# A minibinder against a BIM1-like protein from Orbiliaceae

The starting design is a 76-residue minibinder that lays its second and third helices across strands and loops of the target, a copper acquisition factor BIM1-like domain-containing protein from Orbiliaceae. Every structure here, and every gain, loss or tie, is estimated by computation rather than measured.

Target sequence: MHLNILRITLLALSSMQYASAHFFLKIPTYIGYTDTTESTAPCGGYTSTDRSAGVTNWTVNGFPVGITSTHQYVYYEFKAALLSAPTVWVSLTPTVHLTSGGYPYFCEPSIPGVAAWVGEDAILQVIQHASDGTLYQCAAIKFVSGGPYTGYTTSKCRNSTSPATAAEWGTWTTYTFPP

Starting design: MNEKVFEIFLEVVNSNPGRTPEELFLIFRSRLKEKGYDASMEDAMDVFAEFYEFWEAKNNGEDVELDFSSLPPITR

This is the structural model for those sequences.
């Protein structure tokens, strides 16, 4: 009597070209970064409710989001969720489309918070859409009254100067990414 | 010292015409590892970003200078 050995043949998934885009959230301080999981929603493989890297006070009248990226010509979404409801995201802005520059540096110096959430712990989610994939970074935040916050350094928030950054607000679903 | 790291950057961009910034960064990081430099992904990307912006500005004829002291050190 022969032993029946069931060989599990893993169906080879189509090899994807390396999605090699990376971005770092420079301000506010990100929860965590791992290059091999940055494409994993909602926070790049990190637990969205993790506060261990510190909590940034986000002044609801404006706070910067500064980014370093290896990708040009991307769309950014900026979303927030309450820590008490960490799967319920609201958009802080319309989608931002970088139409020129934006490599390696992008900063929106004044993104509004959610005024109704002053005093609440929250989570920032930054989503980068590029022609080769979507990447996620999160930050632990708390909404506070006032602003805009202007106490950041250029190392945390600057825009590329050659070529100069240009950005538009809008939707990304009809945009064809340039090469 | 970041001066030697900048020389590696220049080798990469000059030897790989037509590559995207993303491809150039990956080659640059591979070269750093090959030569025994120890850098986190974030430090390597911050250094690459500053070098690339400087290099692009110089290629466009701009009068810019590179300040190595503002960069994270990348050492062997």
């Amino acid at each position: 009597m022969h032993l029946n050995i069931l060989r599990i043949t893993l169906l080879a998934l189509s090899s994807m070209q390396y999605a090699s885009a990376h971005f770092f959230l420079k301000i506010p301080t990100y929860i965590g970064y791992t290059d091999t999981t940055e494409s994993t929603a909602p926070c790049g493989g990190y637990t969205s409710t993790d506060r261990s890297a510190g909590v940034t006070n986000w002044t609801v009248n404006g706070f910067p989001v500064g980014i370093t990226s290896t990708h040009q010509y991307v769309y950014y979404e900026f979303k927030a969720a309450l820590l008490s409801a960490p799967t319920v995201w609201v958009s802080l802005t319309p989608t931002v489309h970088l139409t020129s520059g934006g490599y390696p540096y992008f900063c929106e110096p004044s993104i509004p918070g959610v005024a109704a959430w002053v005093g609440e712990d929250a989570i920032l989610q930054v989503i980068q859409h590029a022609s080769d994939g979507t990447l996620y970074q999160c930050a632990a935040i708390k909404f506070v009254s006032g602003g805009p916050y202007t106490g950041y350094t250029t190392s945390k928030c600057r825009n590329s100067t050659s070529p100069a950054t240009a950005a538009e607000w809008g939707t990304w679903t009809t945009y064809t990414f340039p090469p | 010292m970041n001066e030697k790291v900048f020389e590696i950057f220049l080798e990469v961009v000059n030897s790989n015409p037509g590559r995207t910034p993303e491809e150039l960064f990956l080659i640059f990081r591979s070269r750093l590892k090959e030569k025994g430099y120890d850098a986190s992904m974030e430090d390597a990307m911050d250094v690459f970003a500053e070098f690339y912006e400087f290099w692009e500005a110089k290629n466009n004829g701009e009068d810019v200078e590179l300040d190595f002291s503002s960069l994270p050190p990348i050492t062997r």

On binder helix 2, P21, E22 and F25 cover the area around target T70 and Y103, while R29 pairs with target D35. Helix 3 sets M41 and M45 against target F24 and its neighbours, and A49 against target P104 and Y105. Binder E42 and D46 form salt bridges with target K26, as does binder E50 with target R158. Further along, binder E53, N60 and E62 reach the target loop at S160 to S162.

Each variant is made from the best design so far, called the baseline, and compared with it.

## Helix 2 and the middle of helix 3

The first variant changes binder L26, which only grazes target S20 and H22, to glutamine. When L26Q is applied, the predicted hold on the target should persist about unchanged. The glutamine forms a hydrogen bond to target H22, which may merely replace one that both groups would otherwise make with water. The starting design remains the baseline.

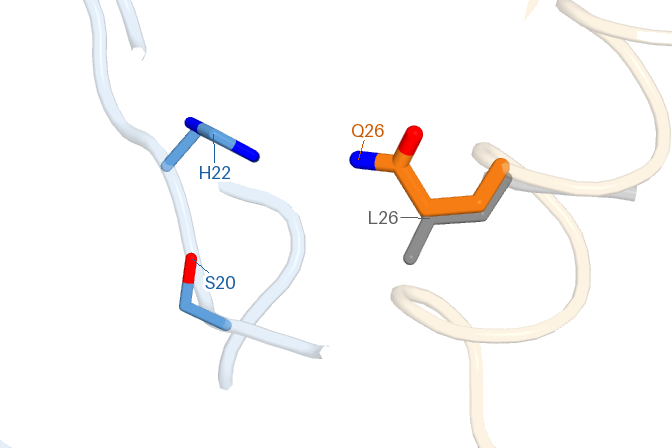
L26Q beside target S20 and H22, with the old side chain gray, the new one orange and target residues blue. Throughout, dashed lines are the polar contacts of just the one model drawn; some don't hold up in repeat predictions, and the text doesn't count them.

Next come F25M, L26M and E50Y together. Binder F25 rests on target T70, L26 is marginal, and E50 hydrogen-bonds to target Y105 and pairs with target R158. With these changes in place, the target is predicted to be engaged worse than by the baseline. The variant cannot be placed reliably. Losing the aromatic ring or the salt bridge could be responsible, but the effects cannot be separated.

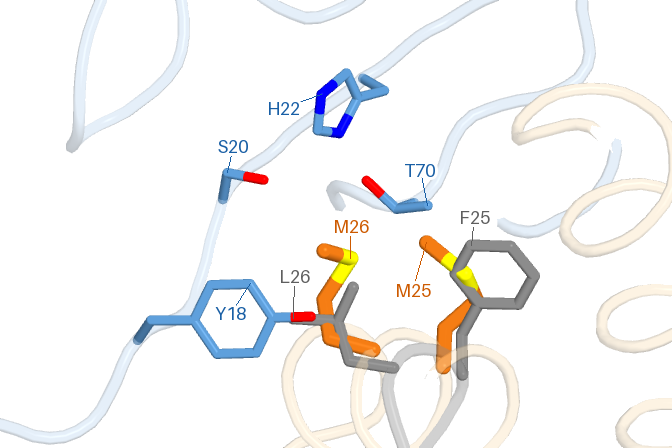
L26M and F25M with target Y18, S20, H22 and T70.

A49E puts a longer, charged side chain where the binder's alanine meets target P104 and Y105. With A49E, the binder likely ranks far below the baseline in predicted binding. No dependable pose emerges. A plausible reading is that this spot suits a methyl group and offers neither the room nor a counter-charge for a carboxylate.

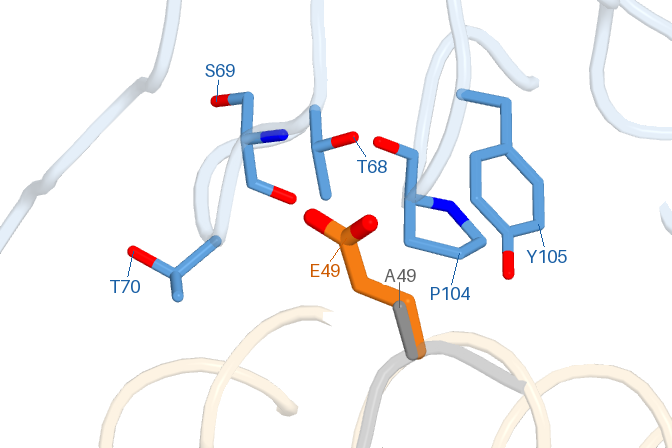
A49E laid onto the earlier design's pose, with target T68, S69, T70, P104 and Y105.

Another variant combines P21N, E50I and E53Q. Binder P21 touches target Y103, E50 holds target Y105 and R158, and E53 lies along target P104, Y105 and S160 while bonding to T161. Under these changes, predicted binding suffers greatly, and the binder's position is uncertain. Removing two acids from the stretch facing target R158 may matter, though no single change can be blamed.

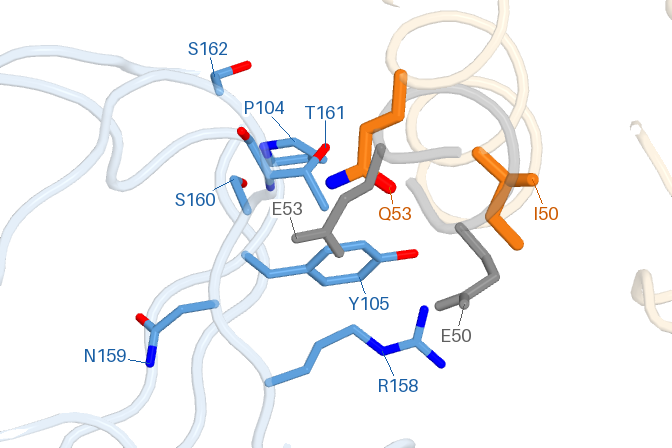
E53Q and E50I with target P104, Y105 and R158 through S162.

## Around target Y103 and T70

E56K reverses the charge of a helix 3 residue that just brushes target S162. It yields a binder that is expected to grip the target about as firmly as the baseline. The pose shifts: the lysine bonds to the backbone of target Y103 and S162 and lies along S162 to A164, while binder P21 reaches target Q72. These added contacts bring no clear benefit, and the change is not kept.

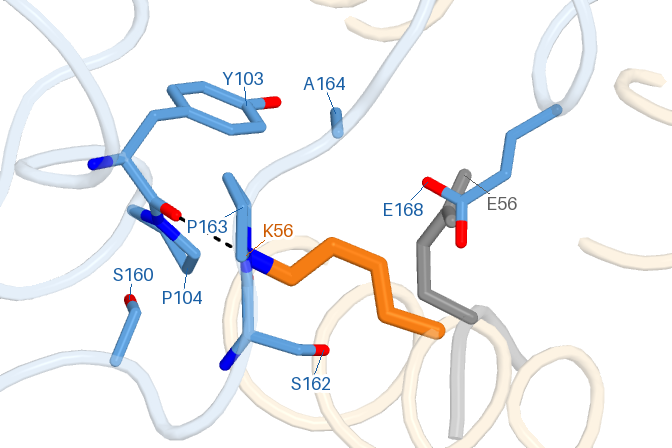
E56K near target Y103 and S162 to A164, with the old binder laid onto the new pose.

P21M replaces the helix 2 proline that leans on target Y103. After P21M, the computed affinity for the target is higher. The methionine spans target T70, Y103 and P104, and its longer nonpolar chain probably fills space the proline leaves open. That seems to outweigh the loss of hydrogen bonds from binder E22 to target H71 and from binder E53 to the target T161 backbone, and of binder Y52's contact with target Y103. This variant becomes the baseline.

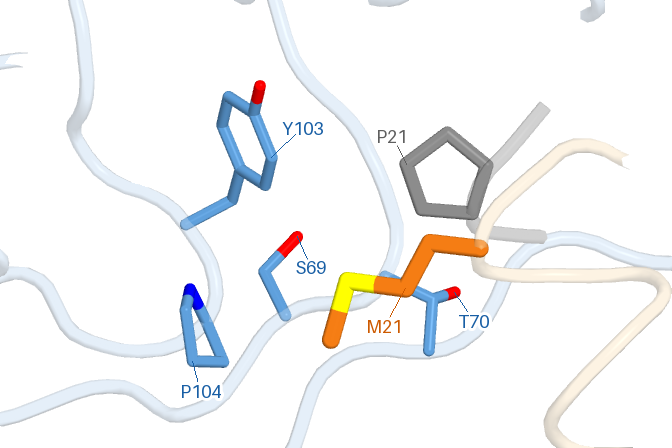
P21M with target S69, T70, Y103 and P104.

Binder E23, which sits against target Y18, is then changed to leucine. When E23L is applied, modelled binding should stay much the same. The leucine finds no lasting partner on the target, while binder Y52 regains target Y103. The glutamate's contact appears dispensable, and the baseline stands.

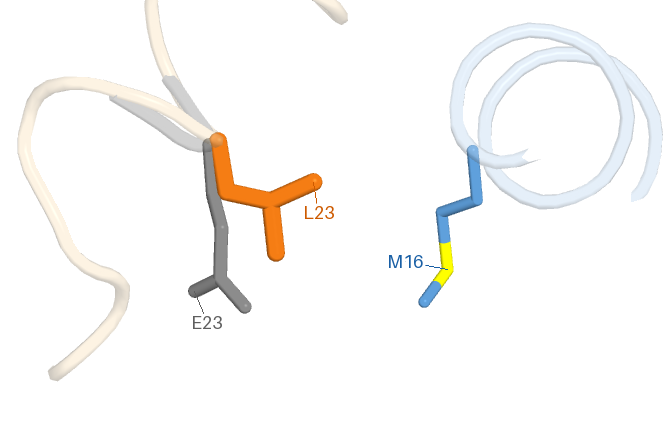
E23L and target M16, with the old binder laid onto the new pose.

E22N shortens and neutralizes a binder residue that now rests on target S20, A21 and T70. With E22N in place, the target is predicted to be engaged better than by the baseline. The asparagine stays against target T70 and adds a hydrogen bond to it, suggesting that a compact amide matches this polar site better than a long acid. E22N is carried forward with P21M.

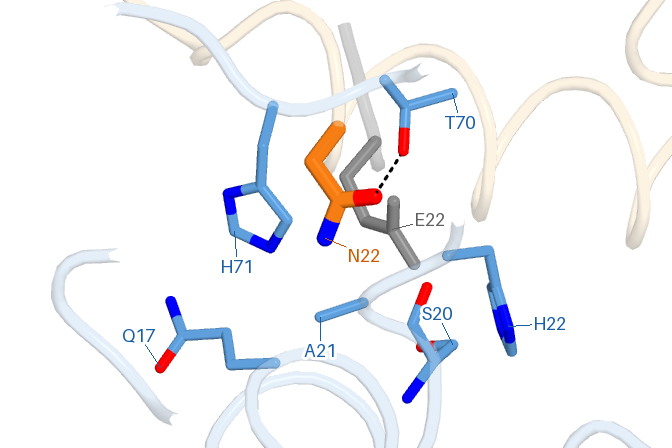
E22N among target S20, A21, H22, T70 and H71.

F25Q swaps the binder's aromatic ring, here against target H22 and T70, for a polar amide. With F25Q, the design is expected to rank far below the baseline as a binder. The glutamine keeps only target T70, and binder M45 loses target F23, although binder R29 gains a salt bridge to target D35. The ring likely provides a broad nonpolar face that glutamine cannot match.

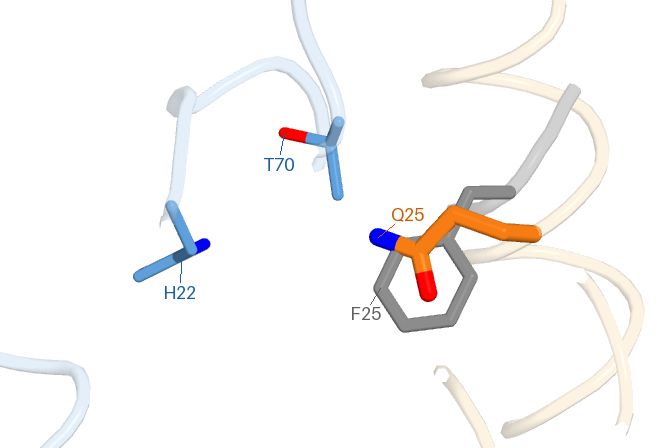
F25Q next to target H22 and T70.

N22Y puts a bulky ring in place of the binder asparagine bonded to target T70. In this case, predicted binding suffers heavily. The tyrosine touches target S20, A21, H22 and T70 and bonds to D35, but the T70 hydrogen bond is gone. Binder F25 also loses target T70, and binder M41 and M45 lose target H22, so the ring seems to win its contacts by displacing its neighbours.

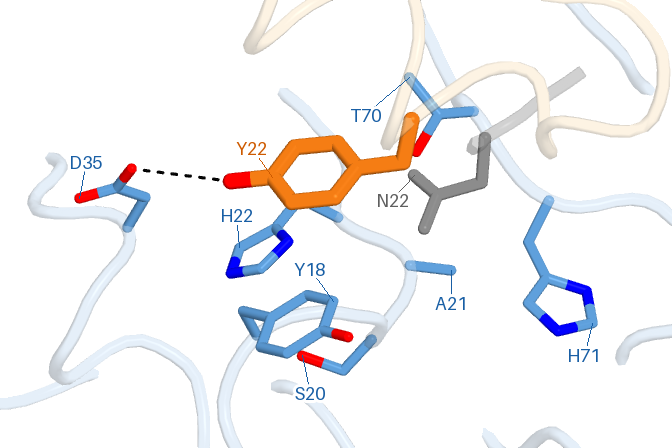
N22Y with target S20, A21, H22, D35 and T70.

M21A trims the binder methionine that spans target T70, Y103 and P104. It yields a binder predicted to grip the target far less firmly than the baseline. Alanine reaches only target Y103; elsewhere, binder Y52 gains that residue and binder M45 loses target F23. Together with P21M, this suggests that nonpolar reach is what matters at position 21.

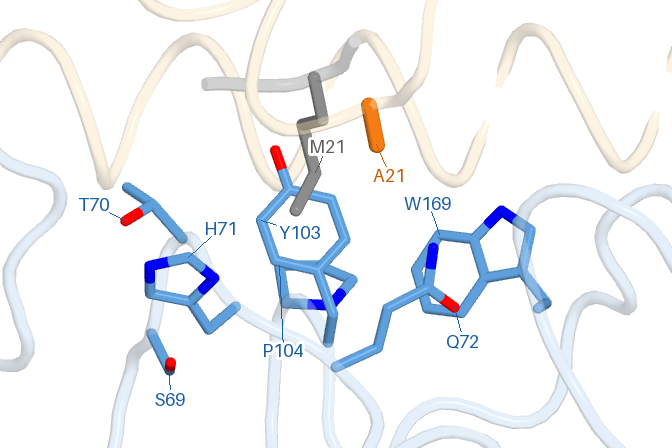
M21A with target T70, Q72, Y103, P104 and nearby residues.

## Along helix 3 and its flanks

E42W replaces a binder glutamate that lies against target F24 and Y30, hydrogen-bonds to Y30 and pairs with K26. After E42W, the predicted affinity is far lower, and no trustworthy pose is found. Despite the aromatic neighbours, the site probably needs a carboxylate, and tryptophan may also be too large.

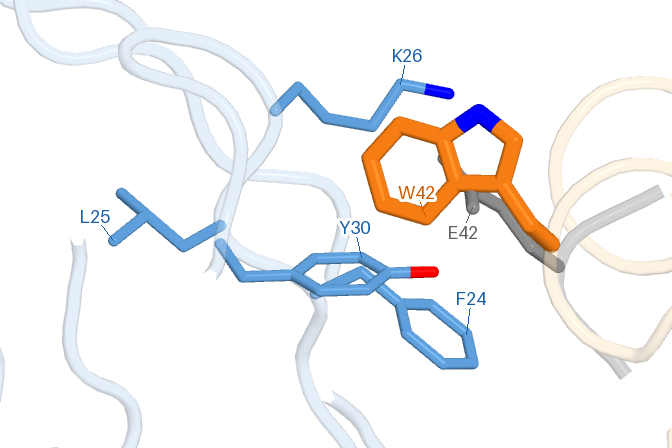
E42W with target F24, L25, K26 and Y30.

E62R reverses the charge of a binder loop residue that hydrogen-bonds to target S162. When E62R is applied, the computed strength of binding should remain about where it is. The arginine only skims target T161 and S162, so the lost bond appears to be worth little at this edge. The baseline keeps E62.

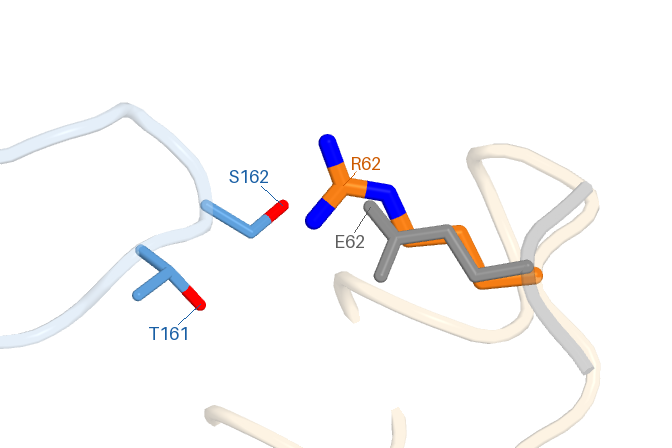
E62R beside target T161 and S162.

A49T modestly enlarges the binder alanine facing target P104 and Y105. With A49T in place, the target is expected to be engaged worse than by the baseline. The threonine keeps both contacts, adds target T68 and hydrogen-bonds to Y105, so the contacts alone do not explain the decline. Crowding or the cost of burying a polar group would fit both this result and the larger drop with A49E.

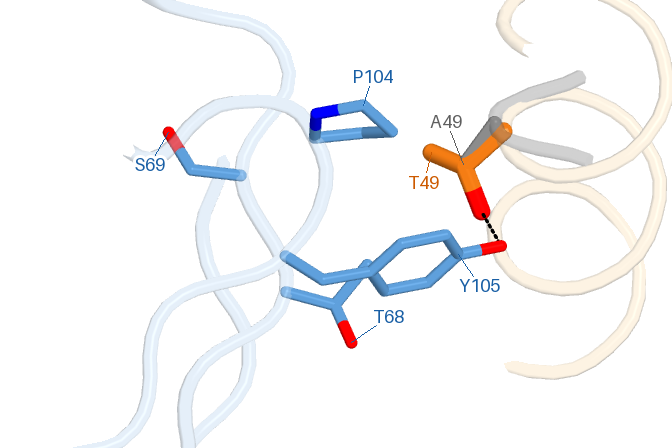
A49T with target T68, S69, P104 and Y105.

The next variant combines F6L, L26Q and E56R. Binder F6, on helix 1, has no stable contact with the target, L26 grazes target S20, and E56 lightly meets target Y103, S162 and P163. With these changes, the binder likely ranks above the baseline in predicted binding, and all three are carried forward.

Binder L6 still has no steady partner, Q26 settles against target Y18, and R56 lies along target Y103, S162 and P163, bonding to the backbone of the first two. Binder N22 gains target A21, and binder E53 trades a salt bridge with target R158 for a bond to the T161 backbone. Arginine is well suited to backbone carbonyls, but no variant isolates its effect, and both L26Q and E56K are about neutral on the starting design.

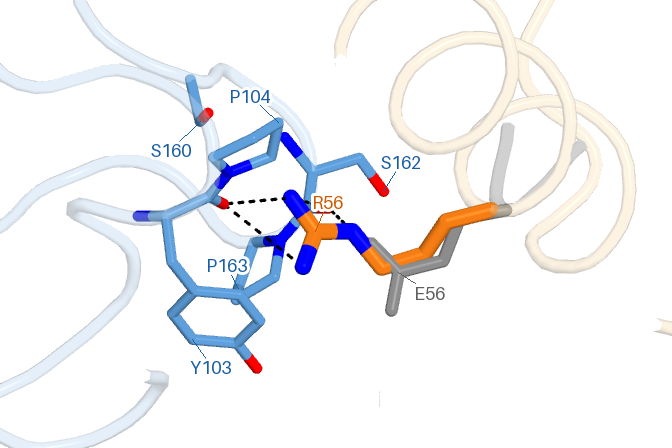
E56R with target Y103, P104, S160, S162 and P163.

E53K reverses the charge of a binder residue that rests on target Y105 and S160 and bonds to S160 and the T161 backbone. Here, modelled binding suffers. The lysine sits near target R158, which probably repels it. Binder E50 and R56 lose their backbone hydrogen bonds with target Y105 and Y103 respectively, and binder M45 loses target F23.

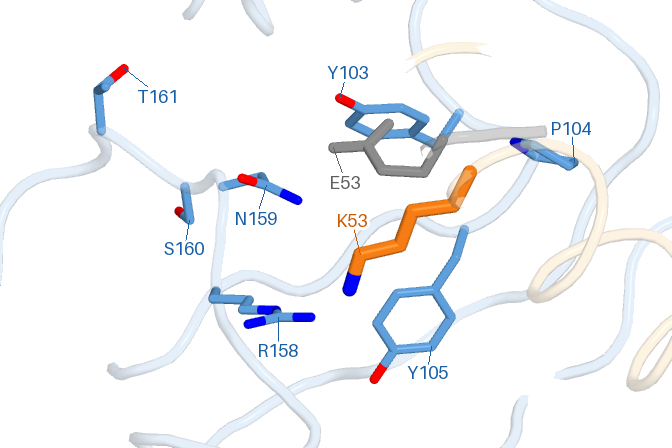
E53K with target Y103 to Y105 and R158 to T161.

E42K makes the same reversal at the binder glutamate that engages target F24, K26 and Y30. It yields a binder expected to grip the target far less firmly than the baseline. The lysine still touches target F24 but loses Y30 and faces the like charge of K26. Distant hydrogen bonds to target T161 and S162 are also rearranged or lost. Alongside E42W, this points to the acid's polar contacts as the likely requirement.

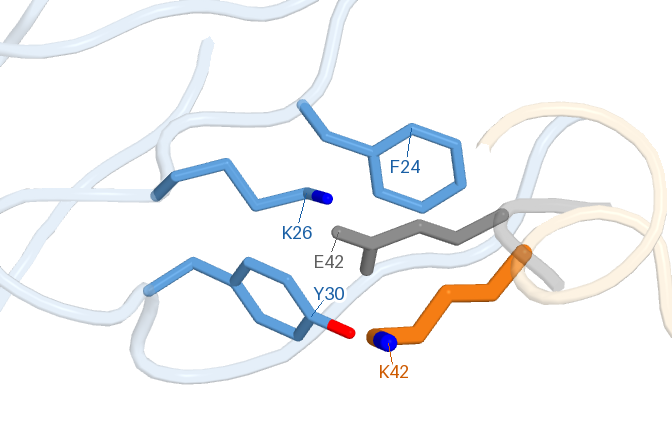
E42K with target F24, K26 and Y30.

## The target-facing side of helix 2

M21P, N22D and R29K are made together. Binder M21 covers target T70, Q72, Y103 and P104; binder N22 bonds to target T70 and the backbone of A19 and S20; binder R29 hardly reaches target D35. After these changes, the computed affinity is far lower. The proline retains only target Y103, the aspartate keeps T70 but loses the A19 and S20 bonds, and the lysine has no steady partner. Binder M45 and E62 also lose target F23 and S162 respectively. Earlier variants suggest that removing the methionine contributes, and aspartate lacks asparagine's side-chain donor, but the shares are unknown.

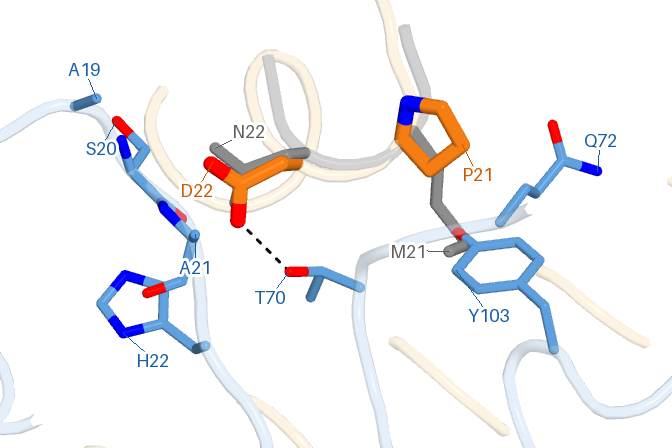
N22D and M21P with target A19 to H22, T70, Q72 and Y103.

## The interface as a whole

The best design carries F6L, P21M, E22N, L26Q and E56R. It is predicted to bind far better than the starting design, and its interface is modelled with confidence.

Final design: MNEKVLEIFLEVVNSNPGRTMNELFQIFRSRLKEKGYDASMEDAMDVFAEFYEFWRAKNNGEDVELDFSSLPPITR

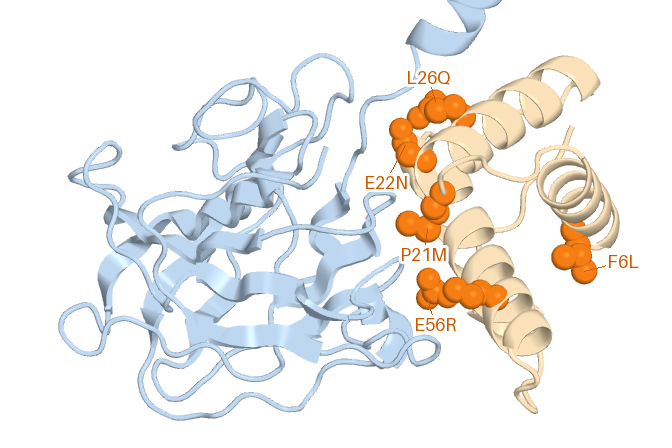
The final complex, with the target pale blue, the binder pale orange and side chains that differ from the start as orange spheres.

On helix 2, the predictions favor a cluster around target T70: a long nonpolar side chain at binder position 21 that also reaches target Y103 and P104, a compact hydrogen-bonding amide at 22, and an aromatic ring at 25.

On helix 3, they favor an acid at 42 for target K26 and Y30, a small alanine at 49 against target P104 and Y105, and glutamate over lysine at 53. Binder E50 looks worth keeping and R56 may help, though the evidence for each comes from combined changes. Binder M41, M45 and D46 contact the target in both the starting and final designs but are untested. Positions 23, 26 and 62 tolerate the single changes tried.

The predictions argue against positive charge facing target K26 or R158, bulky rings at binder positions 22 and 42, a short side chain at 21, a polar one at 25, and larger polar ones at 49. Added contacts alone are a poor guide, especially when they come at the expense of neighbouring ones.